# Design review: a minibinder against GrpE

The target is protein GrpE from Cyanophyceae; the sequence may cover only one domain of it.

Target sequence: MSQSPRDRIAQRRQLQKQQSQIFLELLPVLDDLDRACNHWQQAQQQQQQQPADSSNWWRRLFPWTTQPTPDHPGELNAVVKSAYDGVSLIRQSLLDILERQAVTPIDTLGYPFDPSQMNAMGREASPEAPPNTVIKEILKGYRWQDRVLREAQVIVAEATDHQSSSS

Starting binder sequence: DDDEEEEEELEMELLEFLAEIVRYRKRRESGGNPKAAAATREKLAKKLEKLKKKANGNQAAYYLLVAIFFAIFIN

A model of the two together, with the target as the first chain:
């Protein structure tokens, strides 16, 4: 016998809930990969390795970057570049796969604050930005199709009287 | 069309597997049962081998599978 329309709707909602839970569990992986990319990018600019912390699981993906401090700066630069390239490829591959599943980042910097997709963590004076414009992104938010998986955490421009000075 | 649908299904299977790896690592960090963790690790290793065979020629899947291999076996 065929299922009732109500049964089909309930099944679809359960499947969507299961699928969204999978994507939600992967967002911290993207956050960690973003942090790892920033870590190695900063190390390239400063020509220093950052200290490891307890959340640096991604360091184990590149055992050749483990810690005998090279005697020569050129060897350190090659190690840092290799780690950055590897982490960047993994991050981009995960993003590409998620985007093909219609999971995409929420647009924030330079856009008007949108409370349906974002949490404002605070306000800061910004003479160049219109009031309630996003000026900092603290945590990336993500959408799946037309649903919000996780709101972005942002800082917005303060509603001030700076507009009178620009006119 | 058929190739894009098969690739999309493989990639969703990879995302599900990666989420399973995330849950496995959380259990290890929170001090779960060592025998259950070892049994789970063996199941994950077998699933990794099946996915490696399916992922032939998909570059994005390849890089994720490399990351998953290290997450299971190096950690």
């Amino acid at each position: 016998m065929s299922q009732s329309p109500r049964d089909r709707i309930a099944q679809r909602r359960q499947l969507q809930k299961q699928q969204s839970q999978i994507f939600l569990e992967l967002l911290p992986v993207l956050d960690d990969l973003d942090r790892a990319c920033n870590h190695w990018q900063q190390a390239q600019q400063q020509q220093q390795q950052q200290p490891a912390d307890s959340s640096n699981w991604w360091r184990r993906l590149f055992p050749w970057t483990t810690q005998p401090t090279p005697d020569h700066p050129g060897e350190l630069n090659a190690v840092v570049k290799s780690a950055y390239d590897g982490v960047s490829l993994i991050r981009q591959s995960l993003l590409d796969i998620l985007e093909r599943q219609a999971v995409t980042p929420i647009d924030t910097l330079g856009y008007p604050f949108d409370p349906s997709q974002m949490n404002a963590m605070g306000r800061e004076a910004s003479p160049e930005a219109p009031p309630n414009t996003v000026i900092k992104e603290i945590l990336k938010g993500y959408r799946w199709q037309d649903r919000v998986l996780r709101e972005a955490q942002v800082i917005v421009a303060e509603a001030t009287d700076h507009q009178s000075s620009s006119s | 069309d058929d190739d894009e649908e098969e690739e999309e299904e493989l990639e969703m299977e990879l995302l599900e597997f990666l989420a399973e790896i995330v849950r496995y690592r959380k259990r290890r960090e929170s001090g779960g049962n060592p025998k259950a963790a070892a049994a789970t690790r063996e199941k994950l290793a077998k699933k990794l081998e099946k996915l490696k065979k399916k992922a032939n020629g998909n570059q994005a899947a390849y890089y994720l599978l490399v990351a998953i291999f290290f997450a299971i076996f190096i950690n």

Structures and outcomes alike are computed, not measured: a model's judgement, not an assay, decides how each replacement is labelled, and whether any of these designs really binds is unknown.

## Step 1: Glu11→Tyr / Met12→Ile

In our computational screen, Glu11→Tyr / Met12→Ile is predicted to weaken binding, by a large margin. Both positions lie on the binder's first helix. In the starting design, Glu11 packs against the target's Ile97 and Arg100 and forms a salt bridge with Arg100, while Met12 sits against Gln19, Ile22, Phe23 and Gln101's neighborhood. With both changed, the model no longer places the binder confidently. Tyrosine carries no negative charge to pair with Arg100, which may contribute, but the two replacements cannot be separated here. The starting design remains the incumbent.

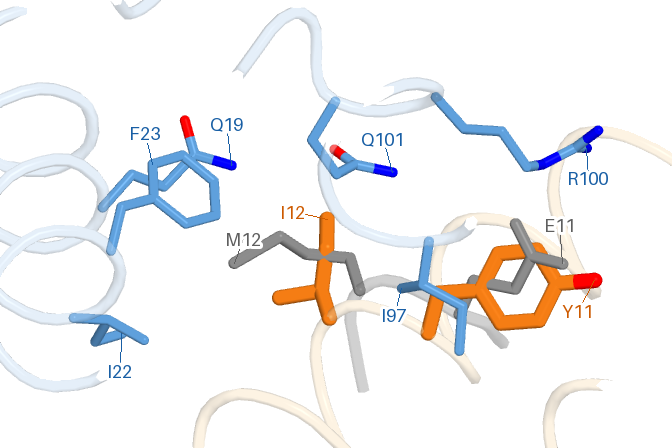
Glu11→Tyr and Met12→Ile on the binder, old side chains gray and new ones orange, with target residues Ile22, Phe23, Ile97, Arg100 and Gln101 among those in blue. Each close-up shows one of several predicted models, with close polar atoms joined by dashes; the text follows the consensus of the predictions, so the two can differ.

## Step 2: Leu18→Asn / Asn75→His

As for Leu18→Asn / Asn75→His, the binder is predicted to end up binding much worse than the incumbent. Leu18, on the first helix, packs against the target's Leu26 and Leu94. Asn75, the last residue of the chain, makes only marginal contact with the target's Arg60. After the change neither residue has a trustworthy position at the interface. A polar asparagine is a poor match for two leucines, so position 18 is the likelier source of trouble, though the pair was never split. Neither replacement is kept.

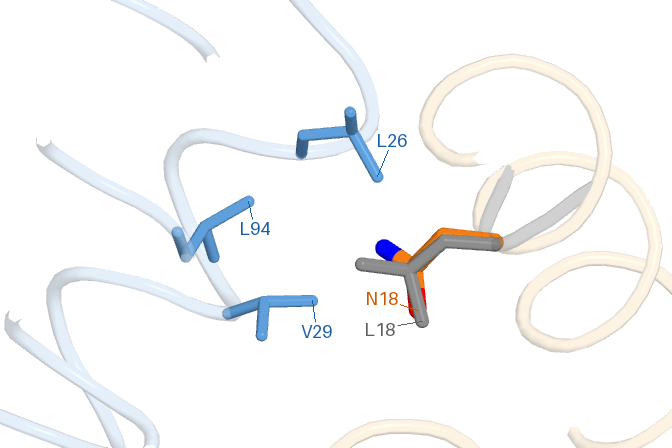
Leu18→Asn, with the variant laid onto the earlier design's pose, near target residues Leu26, Val29 and Leu94.

## Step 3: Glu8→Leu

Glu8→Leu in the binder is likely to make a better binder than the incumbent. Glu8, near the start of the first helix, touches the target through its backbone, which hydrogen-bonds to Gln101. Leu8 keeps that bond and adds side-chain packing on Arg100. Elsewhere, the binder's Arg23 loses its packing on the target's Glu25. The probable gain is nonpolar contact from a side chain that previously made none. Leu8 is carried forward in the new incumbent.

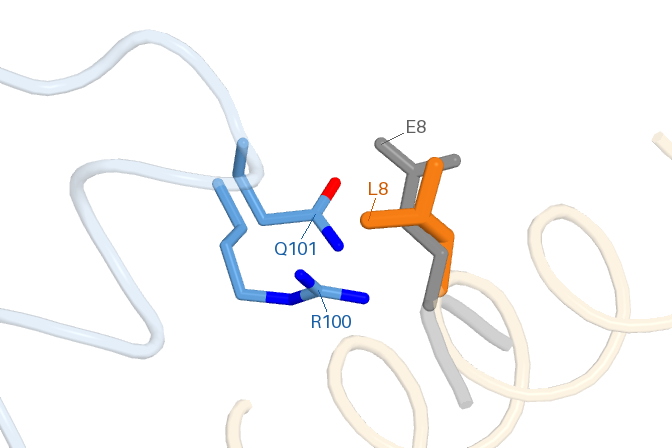
Glu8→Leu on the binder's first helix, beside target residues Arg100 and Gln101.

## Step 4: Glu4→Asp / Phe70→Tyr

The replacement pair Glu4→Asp / Phe70→Tyr has a predicted effect that is neutral for binding. Glu4, near the binder's start, has no steady contact with the target, and neither does Asp4. Phe70, on the third helix, has no lasting contact in the incumbent either; Tyr70 packs against the target's Leu61. That extra contact brings no visible benefit. Aspartate keeps the charge of glutamate and tyrosine keeps the aromatic ring, so both changes are mild. The incumbent stays as it was.

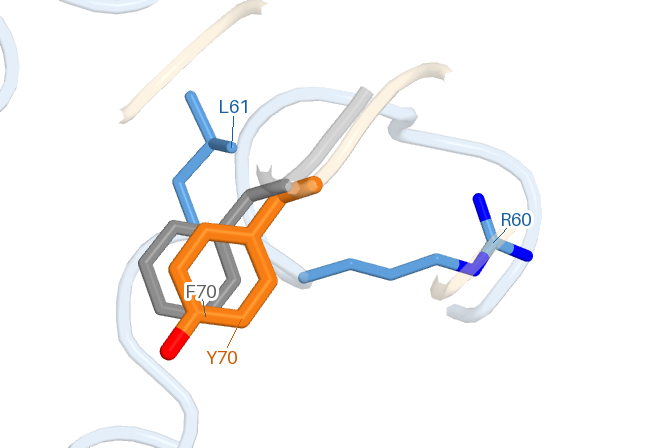
Phe70→Tyr on the binder's third helix, with target residues Arg60 and Leu61.

## Step 5: Tyr63→Phe / Phe69→Tyr

Following Tyr63→Phe / Phe69→Tyr, this binder is predicted to bind the target about as tightly as the incumbent. Both residues are on the third helix. Tyr63 packs against the target's Leu89, and Phe63 does the same, which suggests that the aromatic ring matters more here than the hydroxyl group. Position 69 has no steady target contact before or after. With the contacts essentially preserved, a level result is unsurprising. Neither replacement is carried forward.

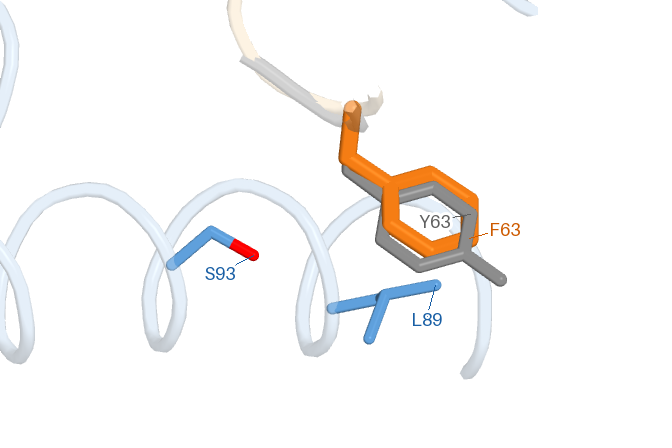
Tyr63→Phe on the binder's third helix, with target residues Leu89 and Ser93.

## Step 6: Phe70→Tyr

In our computational screen, Phe70→Tyr alone is predicted to leave binding about unchanged. This is the position 70 replacement from step 4, now without its partner. Here neither the phenylalanine nor the tyrosine holds a steady contact with the target, so the packing on Leu61 seen earlier does not recur. A side chain with so little hold on the target probably has little influence on binding. Phe70 stays in the incumbent.

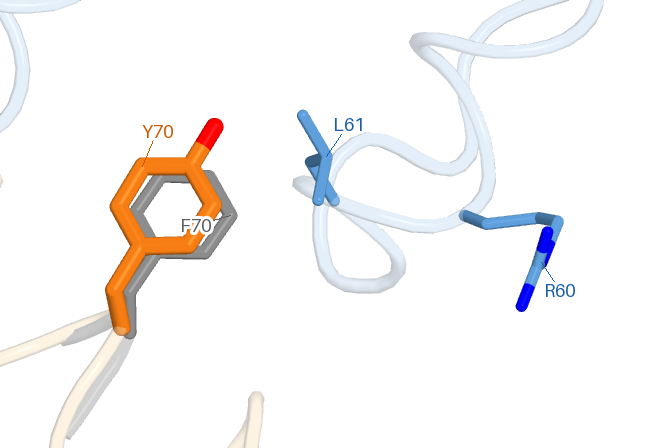
Phe70→Tyr as a single replacement, with target residues Arg60 and Leu61.

## Step 7: Glu11→Tyr / Ala61→Leu

As for Glu11→Tyr / Ala61→Leu, the binder is predicted to end up binding far worse than the incumbent. Glu11 again gives up its salt bridge with the target's Arg100 and its packing on Ile97 and Arg100. Ala61, on the third helix, grazes Ile97 at most, and leucine there is considerably bulkier. The model finds no dependable arrangement for the variant. Loss of the negative charge is one plausible cause and added bulk another; this pair cannot tell them apart. The incumbent is retained.

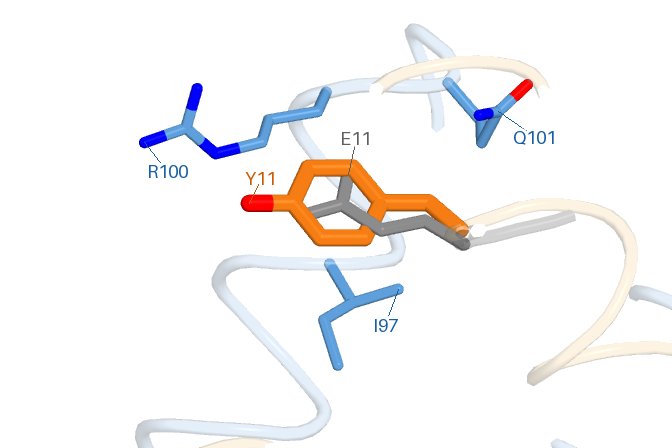
Glu11→Tyr on the binder's first helix, with target residues Ile97, Arg100 and Gln101.

## Step 8: Glu11→Arg

Glu11→Arg in the binder is likely to make a much poorer binder than the incumbent. This time position 11 changes alone, so the effect belongs to it. The incumbent's glutamate is paired with the target's Arg100; the replacement sets a positive charge where that negative one was. Like charges repel, which probably explains much of the loss, and the predicted interface is no longer reliable. Glu11 stays.

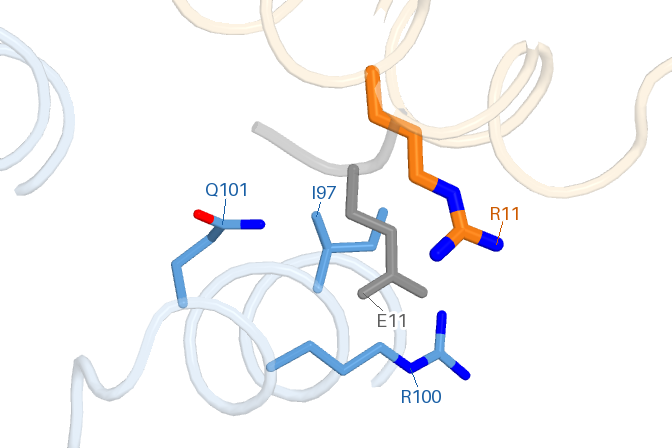
Glu11→Arg on the binder's first helix, with target residues Ile97, Arg100 and Gln101.

## Step 9: Ala60→Ser

The replacement Ala60→Ser has a predicted effect that is neutral for binding. Ala60, at the third helix, packs against the target's Ser93 and Ile97, and Ser60 keeps both contacts. Serine is only slightly larger than alanine, so the fit is likely undisturbed, and its added polarity earns nothing detectable. The incumbent keeps Ala60.

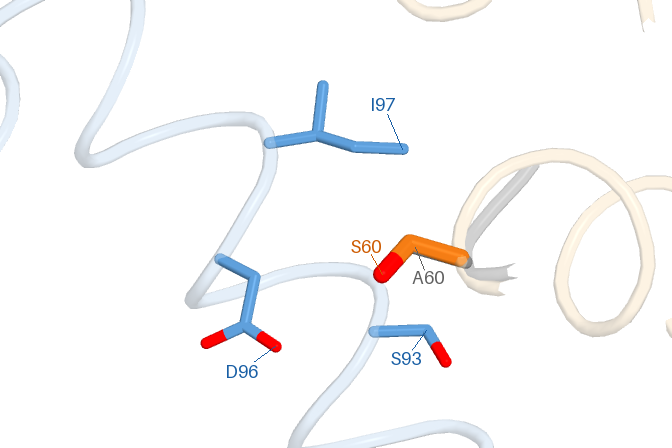
Ala60→Ser on the binder's third helix, with target residues Ser93, Asp96 and Ile97.

## Step 10: Leu15→Tyr

Following Leu15→Tyr, this binder is predicted to bind the target far less tightly than the incumbent. Leu15 faces a greasy patch from the middle of the first helix, packing on the target's Phe23, Leu26, Ile97 and Leu98. Tyrosine is larger and carries a polar hydroxyl, and with it the model loses confidence in how the two proteins meet. Either its size or its polarity could be at fault. Leu15 is retained.

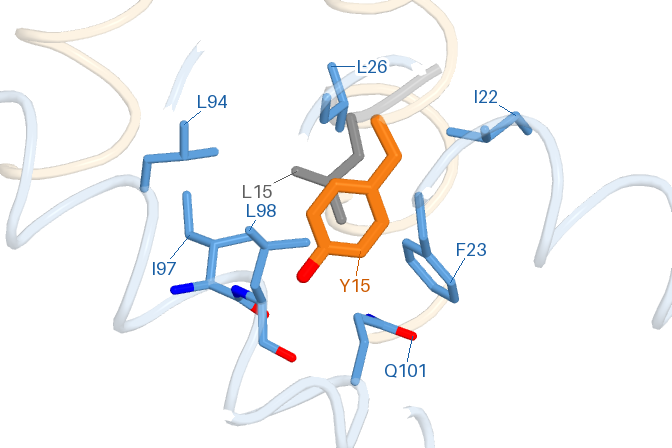
Leu15→Tyr, with the variant laid onto the earlier design's pose, among target residues including Phe23, Leu26, Ile97 and Leu98.

## Step 11: Glu11→Leu

In our computational screen, Glu11→Leu is predicted to weaken binding, again by a large margin. Leucine could in principle still pack near the target's Ile97, but it cannot form the salt bridge that Glu11 makes with Arg100. No convincing interface survives. Since a neutral side chain fails here as a positive one does, the likely requirement is the negative charge itself. The incumbent is unchanged.

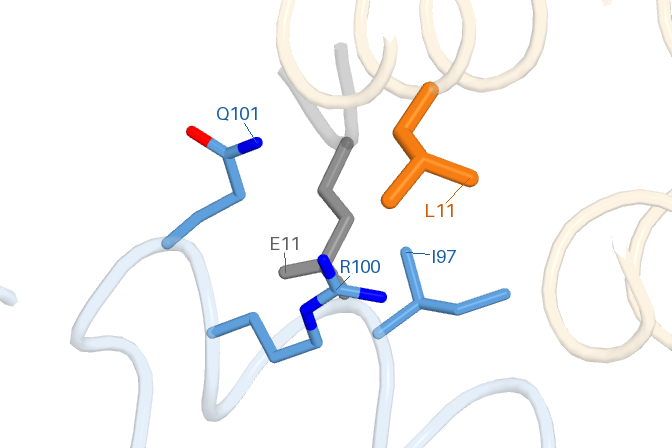
Glu11→Leu on the binder's first helix, with target residues Ile97, Arg100 and Gln101.

## Step 12: Leu15→Ser

As for Leu15→Ser, the binder is predicted to end up binding far worse than the incumbent. Where tyrosine made position 15 larger, serine makes it smaller and also polar. The leucine's packing on the target's Phe23, Leu26, Ile97 and Leu98 has no counterpart in a reliable predicted structure. Serine probably offers too little nonpolar surface for this patch. Leu15 stays.

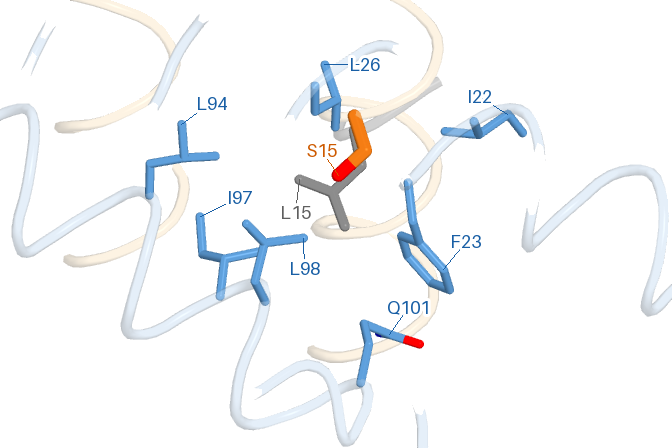
Leu15→Ser, with the variant laid onto the earlier design's pose, among target residues including Phe23, Leu26, Ile97 and Leu98.

## Step 13: Leu8→Phe

Leu8→Phe in the binder is likely on par with the incumbent. The backbone hydrogen bond to the target's Gln101 persists, while side-chain packing moves from Arg100 to Gln101. One nonpolar side chain thus stands in for another, and the extra size of phenylalanine seems to buy nothing. Leu8, gained in step 3, remains.

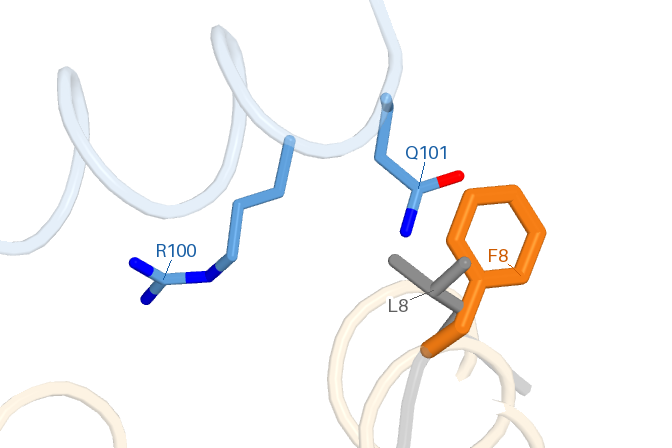
Leu8→Phe near the start of the binder's first helix, with target residues Arg100 and Gln101.

## Step 14: Phe70→Leu

The replacement Phe70→Leu has a predicted effect that is neutral for binding. Neither side chain keeps a steady contact with the target. Tyrosine was also tolerated here, so position 70 appears indifferent to whether its side chain is aromatic, probably because it does little at the interface. Phe70 is kept.

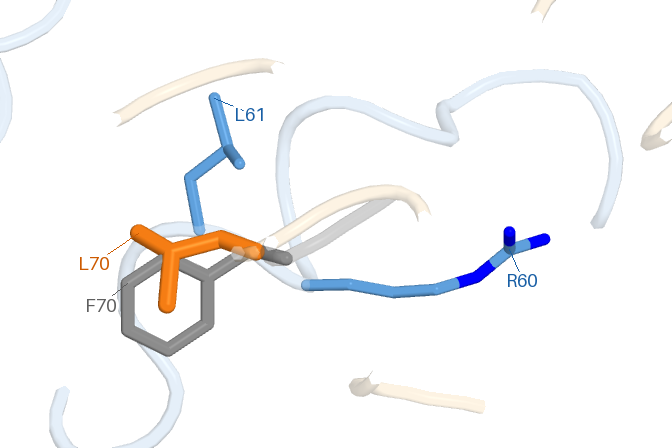
Phe70→Leu on the binder's third helix, with target residues Arg60 and Leu61.

## Step 15: Leu14→Phe / Ala60→Gln

Following Leu14→Phe / Ala60→Gln, this binder is predicted to bind the target more tightly than the incumbent. Leu14, on the first helix, only brushes the target's Ile97; Phe14 packs against it. Ala60 gives up its packing on Ser93 and Ile97, and Gln60 has no steady target contact. The whole pose shifts: the binder's Arg23 now packs on Glu25, Tyr62 on Ile97 and Leu65 on Ser93, while Leu18 and Leu64 leave Leu94 and Tyr63 leaves Leu89. Phenylalanine's larger nonpolar surface may help, but the credit cannot be divided between the two. Both are carried forward in the new incumbent.

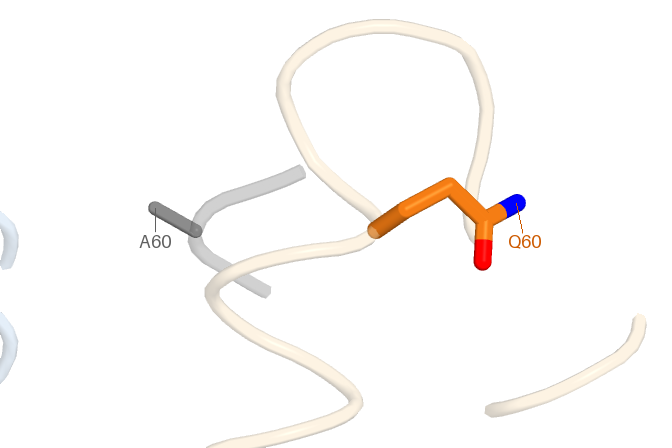
Ala60→Gln, with the old binder laid onto the new pose and no target residue close enough to be drawn.

## Step 16: Asn75→Glu

In our computational screen, Asn75→Glu is predicted to leave binding about unchanged. In the current incumbent, this last residue of the chain has no steady contact with the target, and the glutamate finds none either. A new negative charge with no close partner probably has little to act on. Asn75 stays.

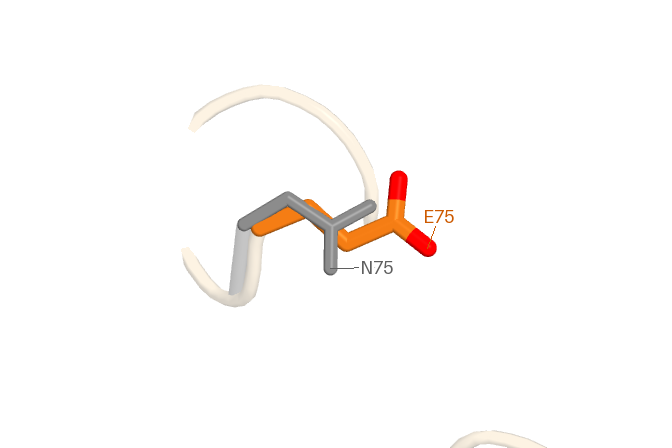
Asn75→Glu at the end of the binder chain, with no target residue close enough to be drawn.

## Step 17: Leu15→Lys / Ala61→Gly

As for Leu15→Lys / Ala61→Gly, the binder is predicted to end up binding far worse than the incumbent. Leu15 now packs on the target's Leu26, Ile97 and Leu98; Ala61 barely reaches Ser93. With both replaced, the model cannot settle the complex. A charged lysine is ill suited to that nonpolar patch, which fits the earlier losses at position 15, although glycine's share is unknown. The incumbent stands.

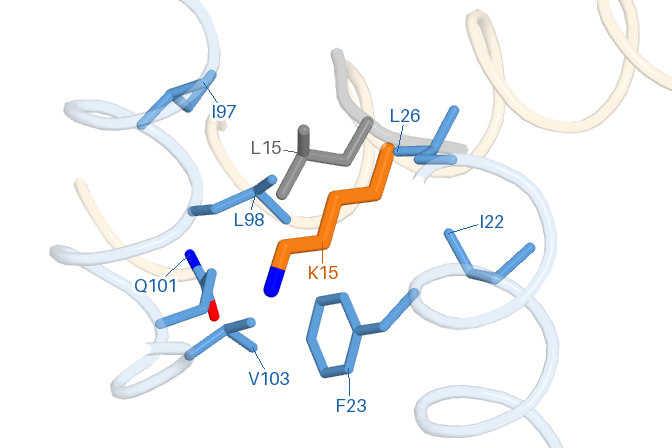
Leu15→Lys, with the variant laid onto the earlier design's pose, among target residues including Leu26, Ile97 and Leu98.

## The final design

The best design overall is the one from step 15, carrying Glu8→Leu / Leu14→Phe / Ala60→Gln. It is predicted to bind far better than the starting design, through a confidently modelled interface.

Final binder sequence: DDDEEEELELEMEFLEFLAEIVRYRKRRESGGNPKAAAATREKLAKKLEKLKKKANGNQQAYYLLVAIFFAIFIN

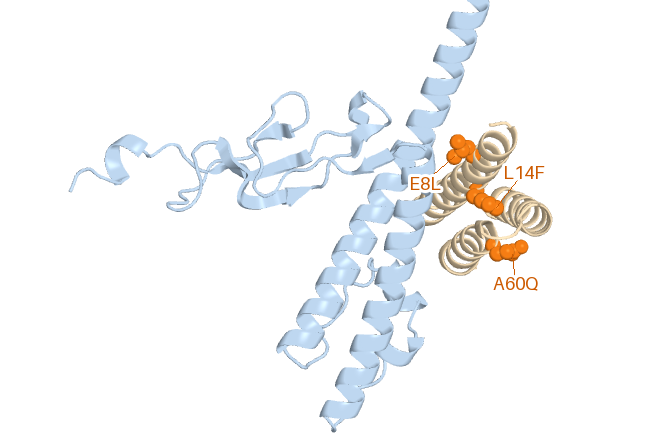
The whole final complex, target pale blue and binder pale orange, with the side chains that differ from the start shown as orange spheres.

## What this target wants from a binder

The predictions favor a first helix that combines one well-placed negative charge with a nonpolar face. Position 11 should stay glutamate, opposite the target's Arg100: arginine and leucine each fail alone, and tyrosine fails in both pairs that include it. Position 15 should stay leucine, against Leu26, Ile97 and Leu98: tyrosine and serine each fail alone, and lysine fails alongside a second change.

Position 8 favors a nonpolar side chain, with leucine predicted better than glutamate and phenylalanine about equal to leucine. Phenylalanine at 14 is promising for its packing on Ile97, but it arrived with glutamine at 60, so its own worth is unproven. Leucine at 18 and methionine at 12 are also best left alone, with less certainty, since each was changed only in company.

The third helix looks more forgiving where it was tested. Position 70 accepts phenylalanine, tyrosine or leucine, and position 60 accepts serine in place of alanine. Position 61 is unresolved, because both of its replacements came with a damaging partner position. The chain's end tolerates glutamate and offers little leverage. What to avoid, above all, is removing the negative charge facing Arg100 or putting polar or charged groups into the nonpolar patch around Leu26, Ile97 and Leu98.